Q: What is the target, and how does the starting design sit on it?

The target is a DUF1499 domain-containing protein from Gemmatimonadota: MVARGFWEALTQNSAQTQENAEDPRLRGRTYVVPFARVWDEIVSMIESHQRWRLIRADEATGLIHAEATARVFRFVDDLRVKVKLDSNALTRVDMWSASRARRGDLGSNARRIARFCRELDRRLGIQS

The starting binder is a nanobody, numbered sequentially along its chain: QVQLQESGGGLVQAGGSLRLSCAASGNIFSIYLTGWYRQAPGKEREFVAGIYRDGSTFYADSVKGRFTISRDNAKNTVYLQMNSLKPEDTAVYYCAVIQNVRATNTPEYDYWGQGTQVTVSS

The predicted pose of the binder on its target:
């Protein structure tokens, strides 16, 4: 039986994080770092990225929306980030990344999430 | 290498106030997060309030507006001011610390105090 995640990566045009995701790259992050620090780093990462454009950042709801332009053919994808305090009041980061094209993304949205999370770890001083 | 000592617990009537203290000694400069937890009989330990090294604070929904966490760096002591106390606040209150910034799905506090009993009578 081929794992569901493999075939979804070949045919789906989106990826999202969940704590219990089978793919470790898609489990999101919980940080022992203040909400404001994590929020500011995420906004800074998006604003500093050459191919991304910040559409909306609403700190009160913890929601961020950005557009990402692919390196080839300039396809535009959506990136959505949610930053919230969990039940232990630690900073939880979840993400959703989706292609606007109507065909499969060849795993690019999952890879974008994974790269984003690794870079966020690095900016917060966490070895990953 | 960090020792924590809670104090300030006791018996108080509903609507009353108490201030808990968590005095830290040892390798205190590595402390990044100090938190208060509580455990009532027959229940799981639950988060109450926390304060980061940079002074930012956060609270459980059940205590927001009633409890205030603060720190006195000269005394290496973290305080929990508990106002408008309710019988459901009755528990043993523990302070705990995390050293070092980290990402984890299951954070483990590095050191815990012994706990102090808070009892709120109706």
């Amino acid at each position: 039986m081929v794992a569901r995640g493999f075939w979804e990566a070949l045919t789906q045009n989106s990826a999202q994080t969940q704590e219990n995701a089978e793919d470790p790259r898609l489990r999101g992050r919980t940080y022992v770092v203040p909400f404001a620090r994590v929020w500011d780093e995420i906004v800074s990462m998006i604003e500093s990225h050459q191919r991304w454009r910040l559409i909306r950042a609403d700190e009160a709801t913890g929601l961020i929306h950005a557009e990402a332009t692919a390196r080839v053919f300039r396809f535009v994808d959506d990136l959505r980030v949610k930053v919230k305090l969990d039940s232990n009041a630690l900073t939880r980061v979840d993400m959703w990344s989706a292609s606007r094209a109507r065909r499969g993304d060849l795993g690019s949205n999952a890879r974008r999430i994974a790269r984003f999370c690794r870079e966020l770890d690095r900016r917060l001083g966490i070895q990953s | 290498q960090v020792q924590l000592q809670e104090s300030g617990g006791g018996l108080v009537q509903a609507g009353g106030s108490l201030r808990l203290s968590c005095a830290a000694s040892g390798n205190i400069f590595s402390i990044y997060l100090t938190g208060w937890y509580r455990q009532a009989p027959g229940k799981e330990r639950e988060f109450v309030a926390g304060i980061y090294r940079d002074g930012s604070t956060f609270y459980a929904d059940s205590v927001k507006g009633r409890f205030t966490i603060s720190r006195d760096n000269a005394k290496n002591t973290v305080y929990l001011q508990m106002n408008s106390l309710k019988p459901e606040d009755t528990a043993v209150y523990y302070c705990a610390v995390i050293q070092n910034v980290r990402a984890t799905n299951t954070p483990e506090y590095d050191y815990w105090g012994q706990g102090t009993q808070v009892t709120v009578s109706s």

A: The structures and binding effects, however plausible, are computed rather than measured. The binder's CDR3 runs alongside a target strand, with backbone hydrogen bonds from Thr104 to target Thr30 and from Arg102 to target Val32. CDR1 also leans on Val32, while CDR2 covers target Val32 through Pro34. Framework Phe47 meets target Asn88 and Ala89.

Q: What is the predicted verdict on binder Arg102 to Ile: tighter, looser or the same?

A: Looser. Arg102 rests against target Val32 besides bonding to its backbone, and the variant has no reliable placement. Isoleucine's branching might disturb the loop's shape.

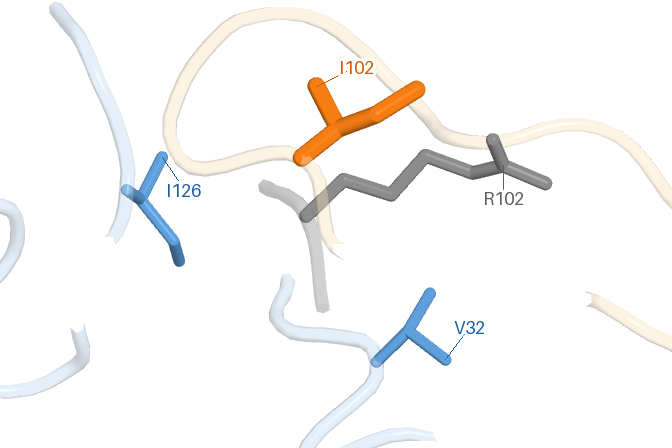
Arg102 (gray) to Ile (orange), overlaid on the earlier pose, with target Val32 and Ile126 (blue). Throughout, dashed lines are the polar contacts of just the one model drawn; only those that persist from model to model count as bonds in the text.

Q: Is predicted binding enhanced by Tyr52 to Phe with Val101 to Leu?

A: No, greatly diminished, and the docking becomes uncertain. Binder Tyr52 covers target Val32 through Pro34 and hydrogen-bonds to the Val33 backbone; Val101 touches target Ile126. Losing the hydroxyl is a plausible cause, but the mutations aren't separated.

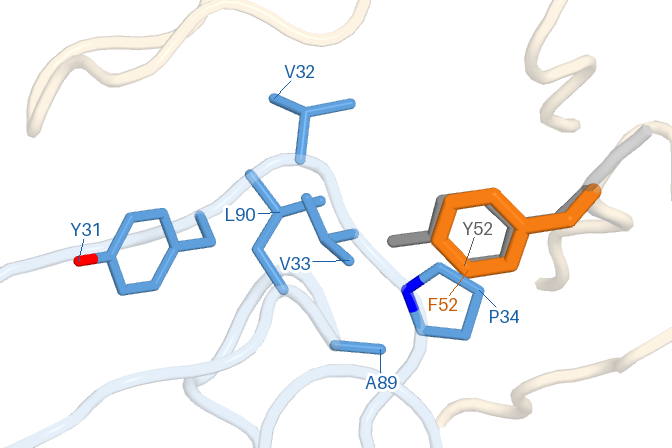
Tyr52 to Phe, overlaid on the earlier pose, with target Tyr31 through Pro34.

Q: How is modelled binding affected by Tyr32 to Phe with Ser56 to Thr?

A: Negatively. In the reference, CDR1's Tyr32 lies against target Val32, and CDR2's Ser56 against Pro34. Both mutations are conservative, yet no dependable complex emerges, and either could be responsible.

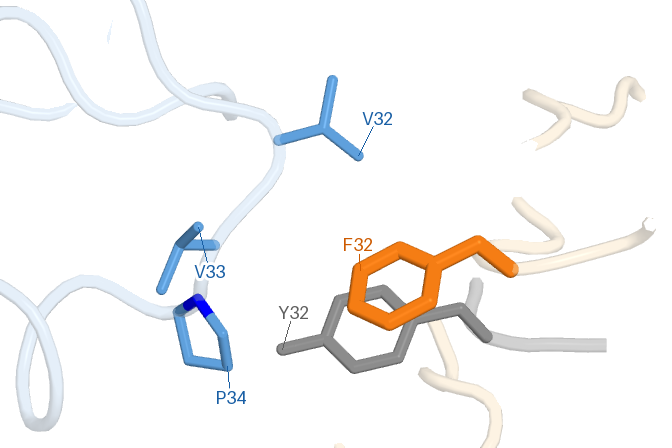
Binder Tyr32 to Phe, with target Val32, Val33 and Pro34.

Q: Tighter, looser or the same for Leu33 to Phe?

A: Looser, by prediction. This CDR1 leucine also contacts target Val32. The variant can't be placed with confidence, perhaps because a rigid ring fits poorly among the residues gathered there.

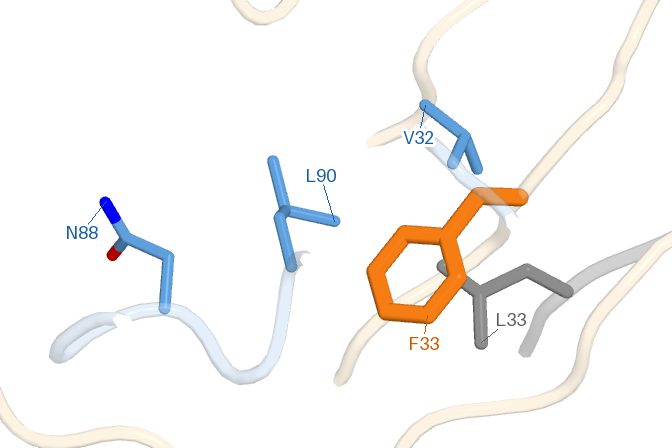
Binder Leu33 to Phe, with target Val32, Asn88 and Leu90.

Q: Is Val101 to Phe expected to enhance binding?

A: No, to diminish it. CDR3's Val101 makes a hydrophobic contact with target Ile126. Phenylalanine is hydrophobic too, but its shape may not suit the spot; the pose is too uncertain to tell.

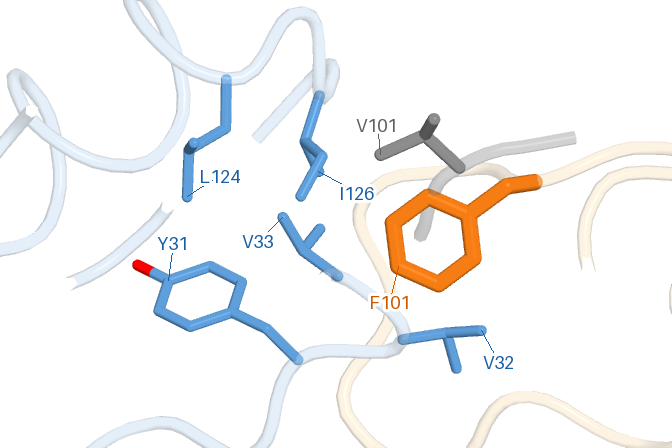
Val101 to Phe, overlaid on the earlier pose, with target Val32, Leu124 and Ile126.

Q: How does Arg102 to His affect predicted binding?

A: Negatively, with no trustworthy pose. Histidine, like isoleucine, could in principle keep the backbone bond to target Val32, so arginine's long, flexible side chain may contribute something of its own.

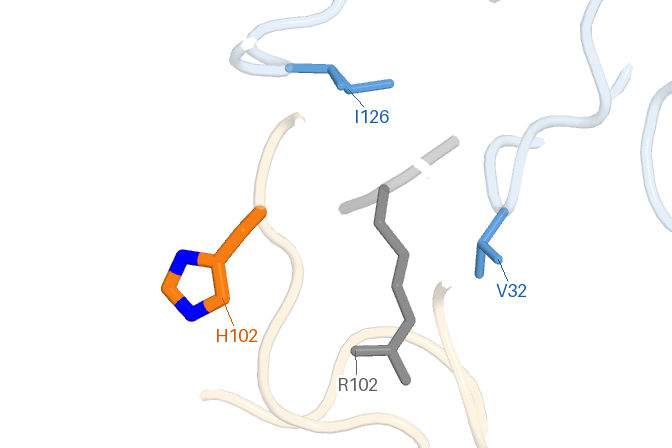
Arg102 to His, overlaid on the earlier pose, with target Val32 and Ile126.

Q: What is the computed verdict on Asp54 to Ala?

A: Looser, and the binder's position becomes doubtful. This CDR2 aspartate only grazes target Pro34, so its contacts don't explain the loss.

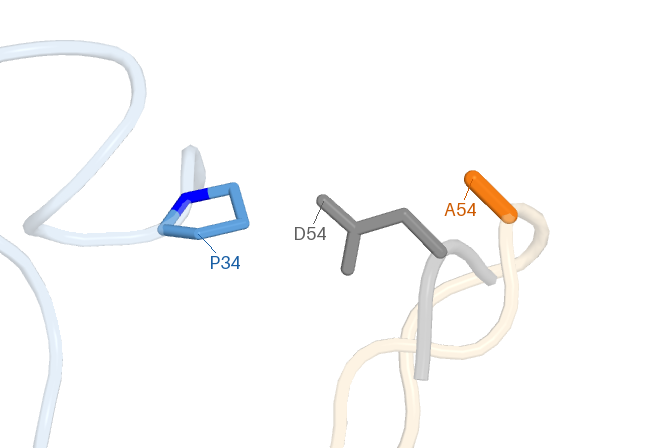
Asp54 to Ala, with target Pro34.

Q: Is predicted binding enhanced by Ala103 to Tyr?

A: Yes, enhanced. CDR3's alanine touches target Tyr31 and Ile126. Tyrosine keeps both and reaches Arg29 on the strand and Asp121 on a helix; a broad ring with a polar tip plausibly suits that mixed surface. Binder Tyr52 gains a hydrogen bond to the target Ala89 backbone, while Pro107 leaves target Leu90. This variant becomes the reference.

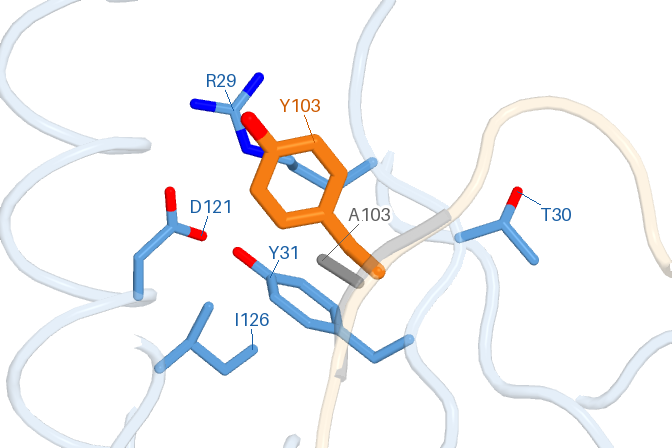
Ala103 to Tyr, with target Arg29, Tyr31, Asp121 and Ile126.

Q: How is modelled binding affected by Tyr52 to Trp?

A: Very negatively. Tryptophan still covers target Val32 through Pro34 but lacks the bond to Ala89. Binder Tyr37 also loses a hydrogen bond to target Asn88, and Ser56 leaves Pro34, although Pro107 regains Leu90. The larger ring may unsettle its neighbours.

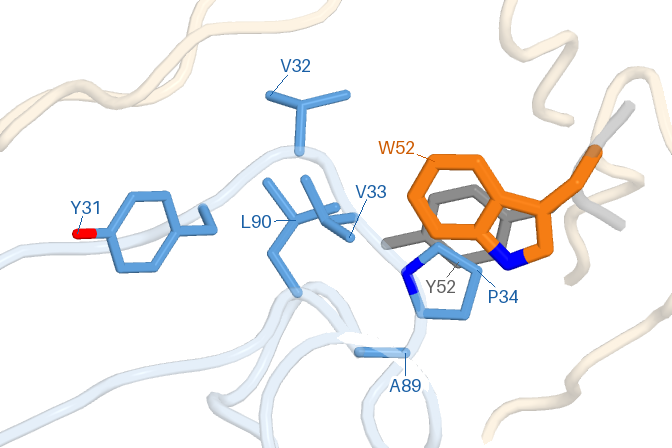
Tyr52 to Trp, with target Val32, Val33, Pro34 and Ala89.

Q: And the verdict on Tyr32 to Phe, without the change at 56?

A: Predicted looser. Either ring contacts target Val32. Binder Arg102 loses its side-chain contact with that valine, while Pro107 picks up target Leu90. A polar tip may matter at binder position 32, though these contacts don't show why.

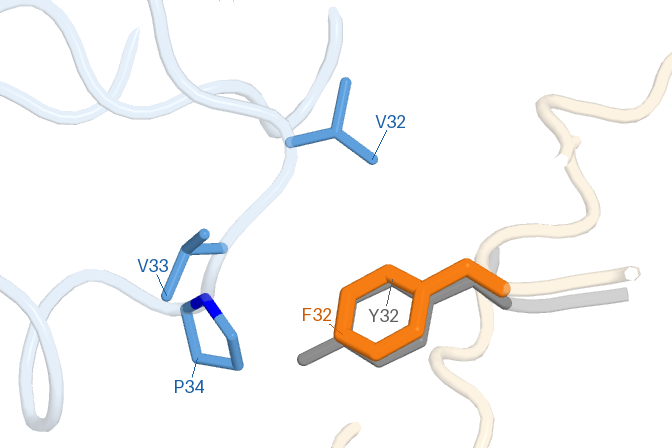
Binder Tyr32 to Phe, with target Val32, Val33 and Pro34.

Q: Is expected binding enhanced by Tyr32 to Gln with Val101 to Leu?

A: Yes, greatly. Leucine keeps valine's contact with target Ile126 and extends to Gly125. Glutamine only brushes target Val32, where tyrosine lay against it, and binder Leu33 and Arg102 lose their packing there too. Leucine's reach or a less crowded Val32 might help, but neither mutation can claim the credit alone. Both enter the reference.

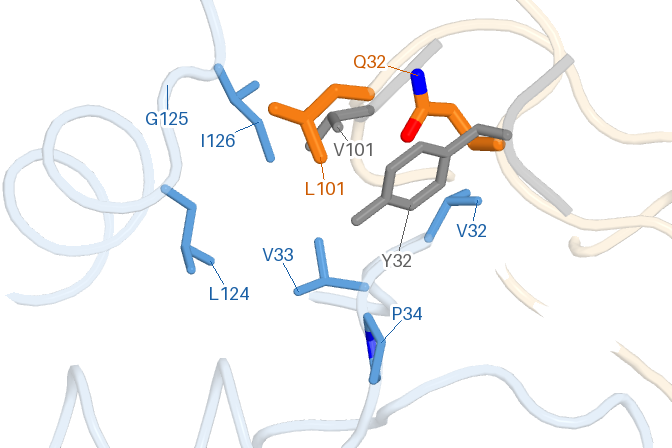
Val101 to Leu and binder Tyr32 to Gln, with target Val32, Gly125 and Ile126.

Q: How do Tyr52 to Asn and Asn100 to Phe together affect predicted binding?

A: Very negatively, leaving no credible arrangement. The binder gives up the ring that spans target Val32 through Pro34 and bonds to Ala89, while adding bulk where CDR3's Asn100 just skims Val32. Either could hurt.

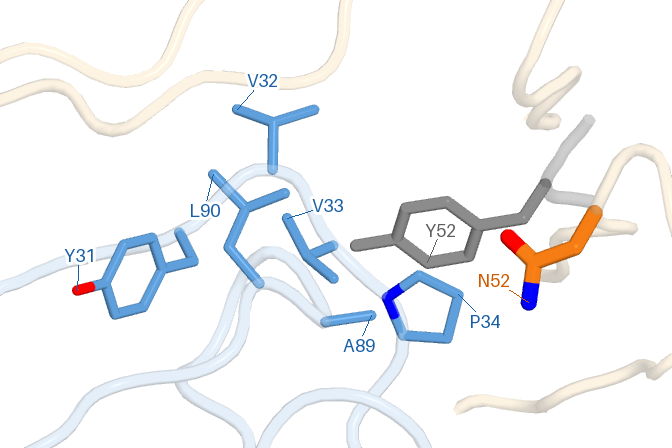
Tyr52 to Asn, with target Val32, Val33, Pro34 and Ala89.

Q: Tighter, looser or the same for Asn100 to Gly?

A: Tighter, as modelled. Both residues hardly reach target Val32, so the effect looks indirect. Binder Gln32 now settles against Val32 and hydrogen-bonds to its backbone, while Tyr103 loses target Ile126. Glycine may free space or let CDR3 adjust. It stays in the reference.

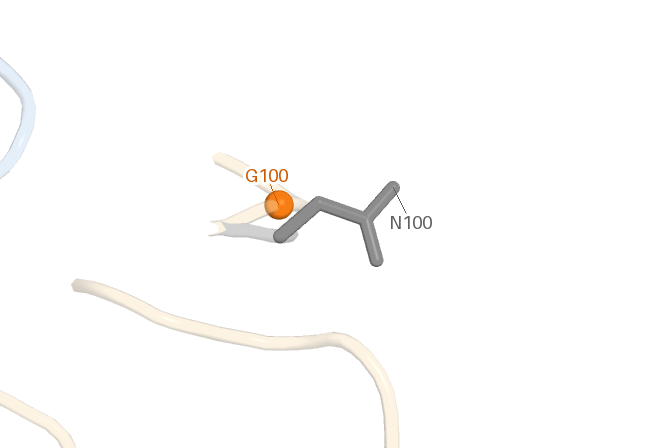
Close-up of binder Asn100 to Gly.

Q: Is predicted binding enhanced by Ser56 to Thr?

A: No, essentially unaltered. Both small side chains touch target Pro34, and the extra methyl seems to add little. The reference keeps serine.

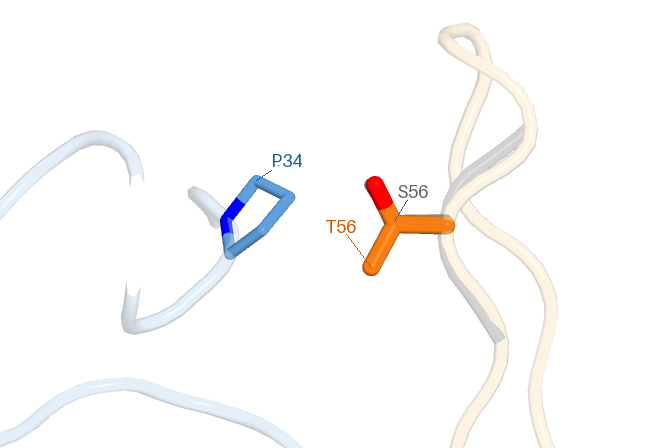
Ser56 to Thr, with target Pro34.

Q: How is computed binding affected by Tyr52 to Val?

A: Very negatively, with no convincing pose. The reference's tyrosine covers target Val32 through Pro34 and bonds to the backbones of Val33 and Ala89. Valine has neither the reach nor the hydroxyl, which probably explains the loss.

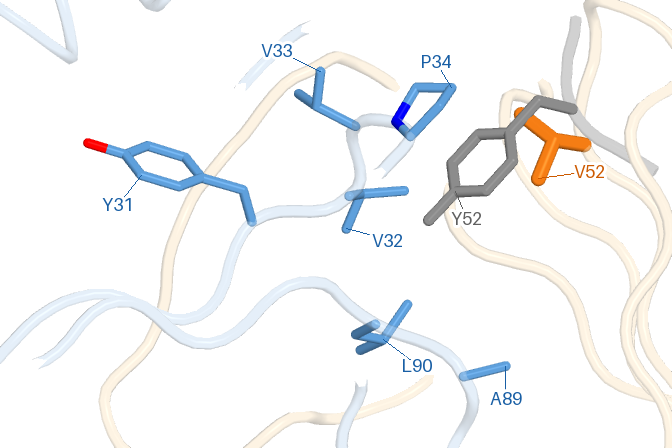
Tyr52 to Val, with target Val32, Val33, Pro34 and Ala89.

Q: What is the predicted verdict on Gly100 to Thr with Tyr103 to Ala?

A: Much looser. Alanine keeps target Tyr31 but loses Arg29 and Asp121, and threonine, like glycine, scarcely meets Val32. Binder Gln32 loses its bond to Val32, and Tyr52 its Val32 contact and Val33 bond. New contacts from Leu101 to target Val32 and Pro107 to Leu90 evidently don't compensate. Both mutations replace residues that helped earlier, so both may contribute.

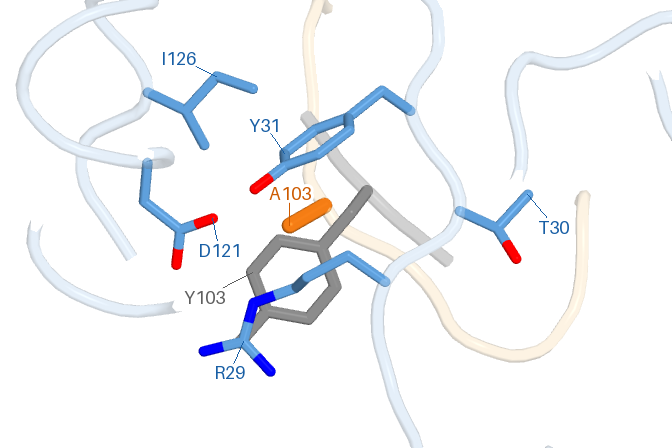
Tyr103 to Ala, with target Arg29, Tyr31 and Asp121.

Q: Which design comes out best overall?

A: The one carrying Gln32, Gly100, Leu101 and Tyr103. It has a confidently modelled interface and is predicted to bind far better than the start: QVQLQESGGGLVQAGGSLRLSCAASGNIFSIQLTGWYRQAPGKEREFVAGIYRDGSTFYADSVKGRFTISRDNAKNTVYLQMNSLKPEDTAVYYCAVIQGLRYTNTPEYDYWGQGTQVTVSS

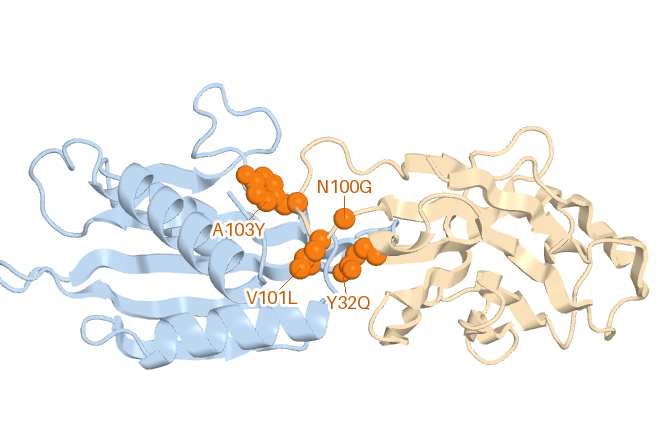
The whole final complex, target pale blue and binder pale orange, with the changed side chains as orange spheres.

Q: What does this target want from a binder?

A: The predictions favor a CDR3 that pairs its backbone with target Thr30 and Val32 through Thr104 and Arg102. Between those, they favor tyrosine at 103 to span target Arg29, Tyr31 and Asp121. Glycine suits binder position 100, and leucine at 101, against target Gly125 and Ile126, does well together with glutamine at 32, which can bond to the target Val32 backbone.

In CDR2, they strongly favor Tyr52, whose ring covers target Val32 through Pro34 while its hydroxyl can reach the backbone. Serine or threonine serves at 56. Binder Tyr37, Phe47, Phe58, Ile98 and Tyr109, all unvaried, cover the target's Leu85 to Leu90 region.

The predictions argue against replacing binder Tyr52, against phenylalanine at 32, 33 or 101, against isoleucine or histidine at 102, and against alanine at 54, despite how little that position touches the target.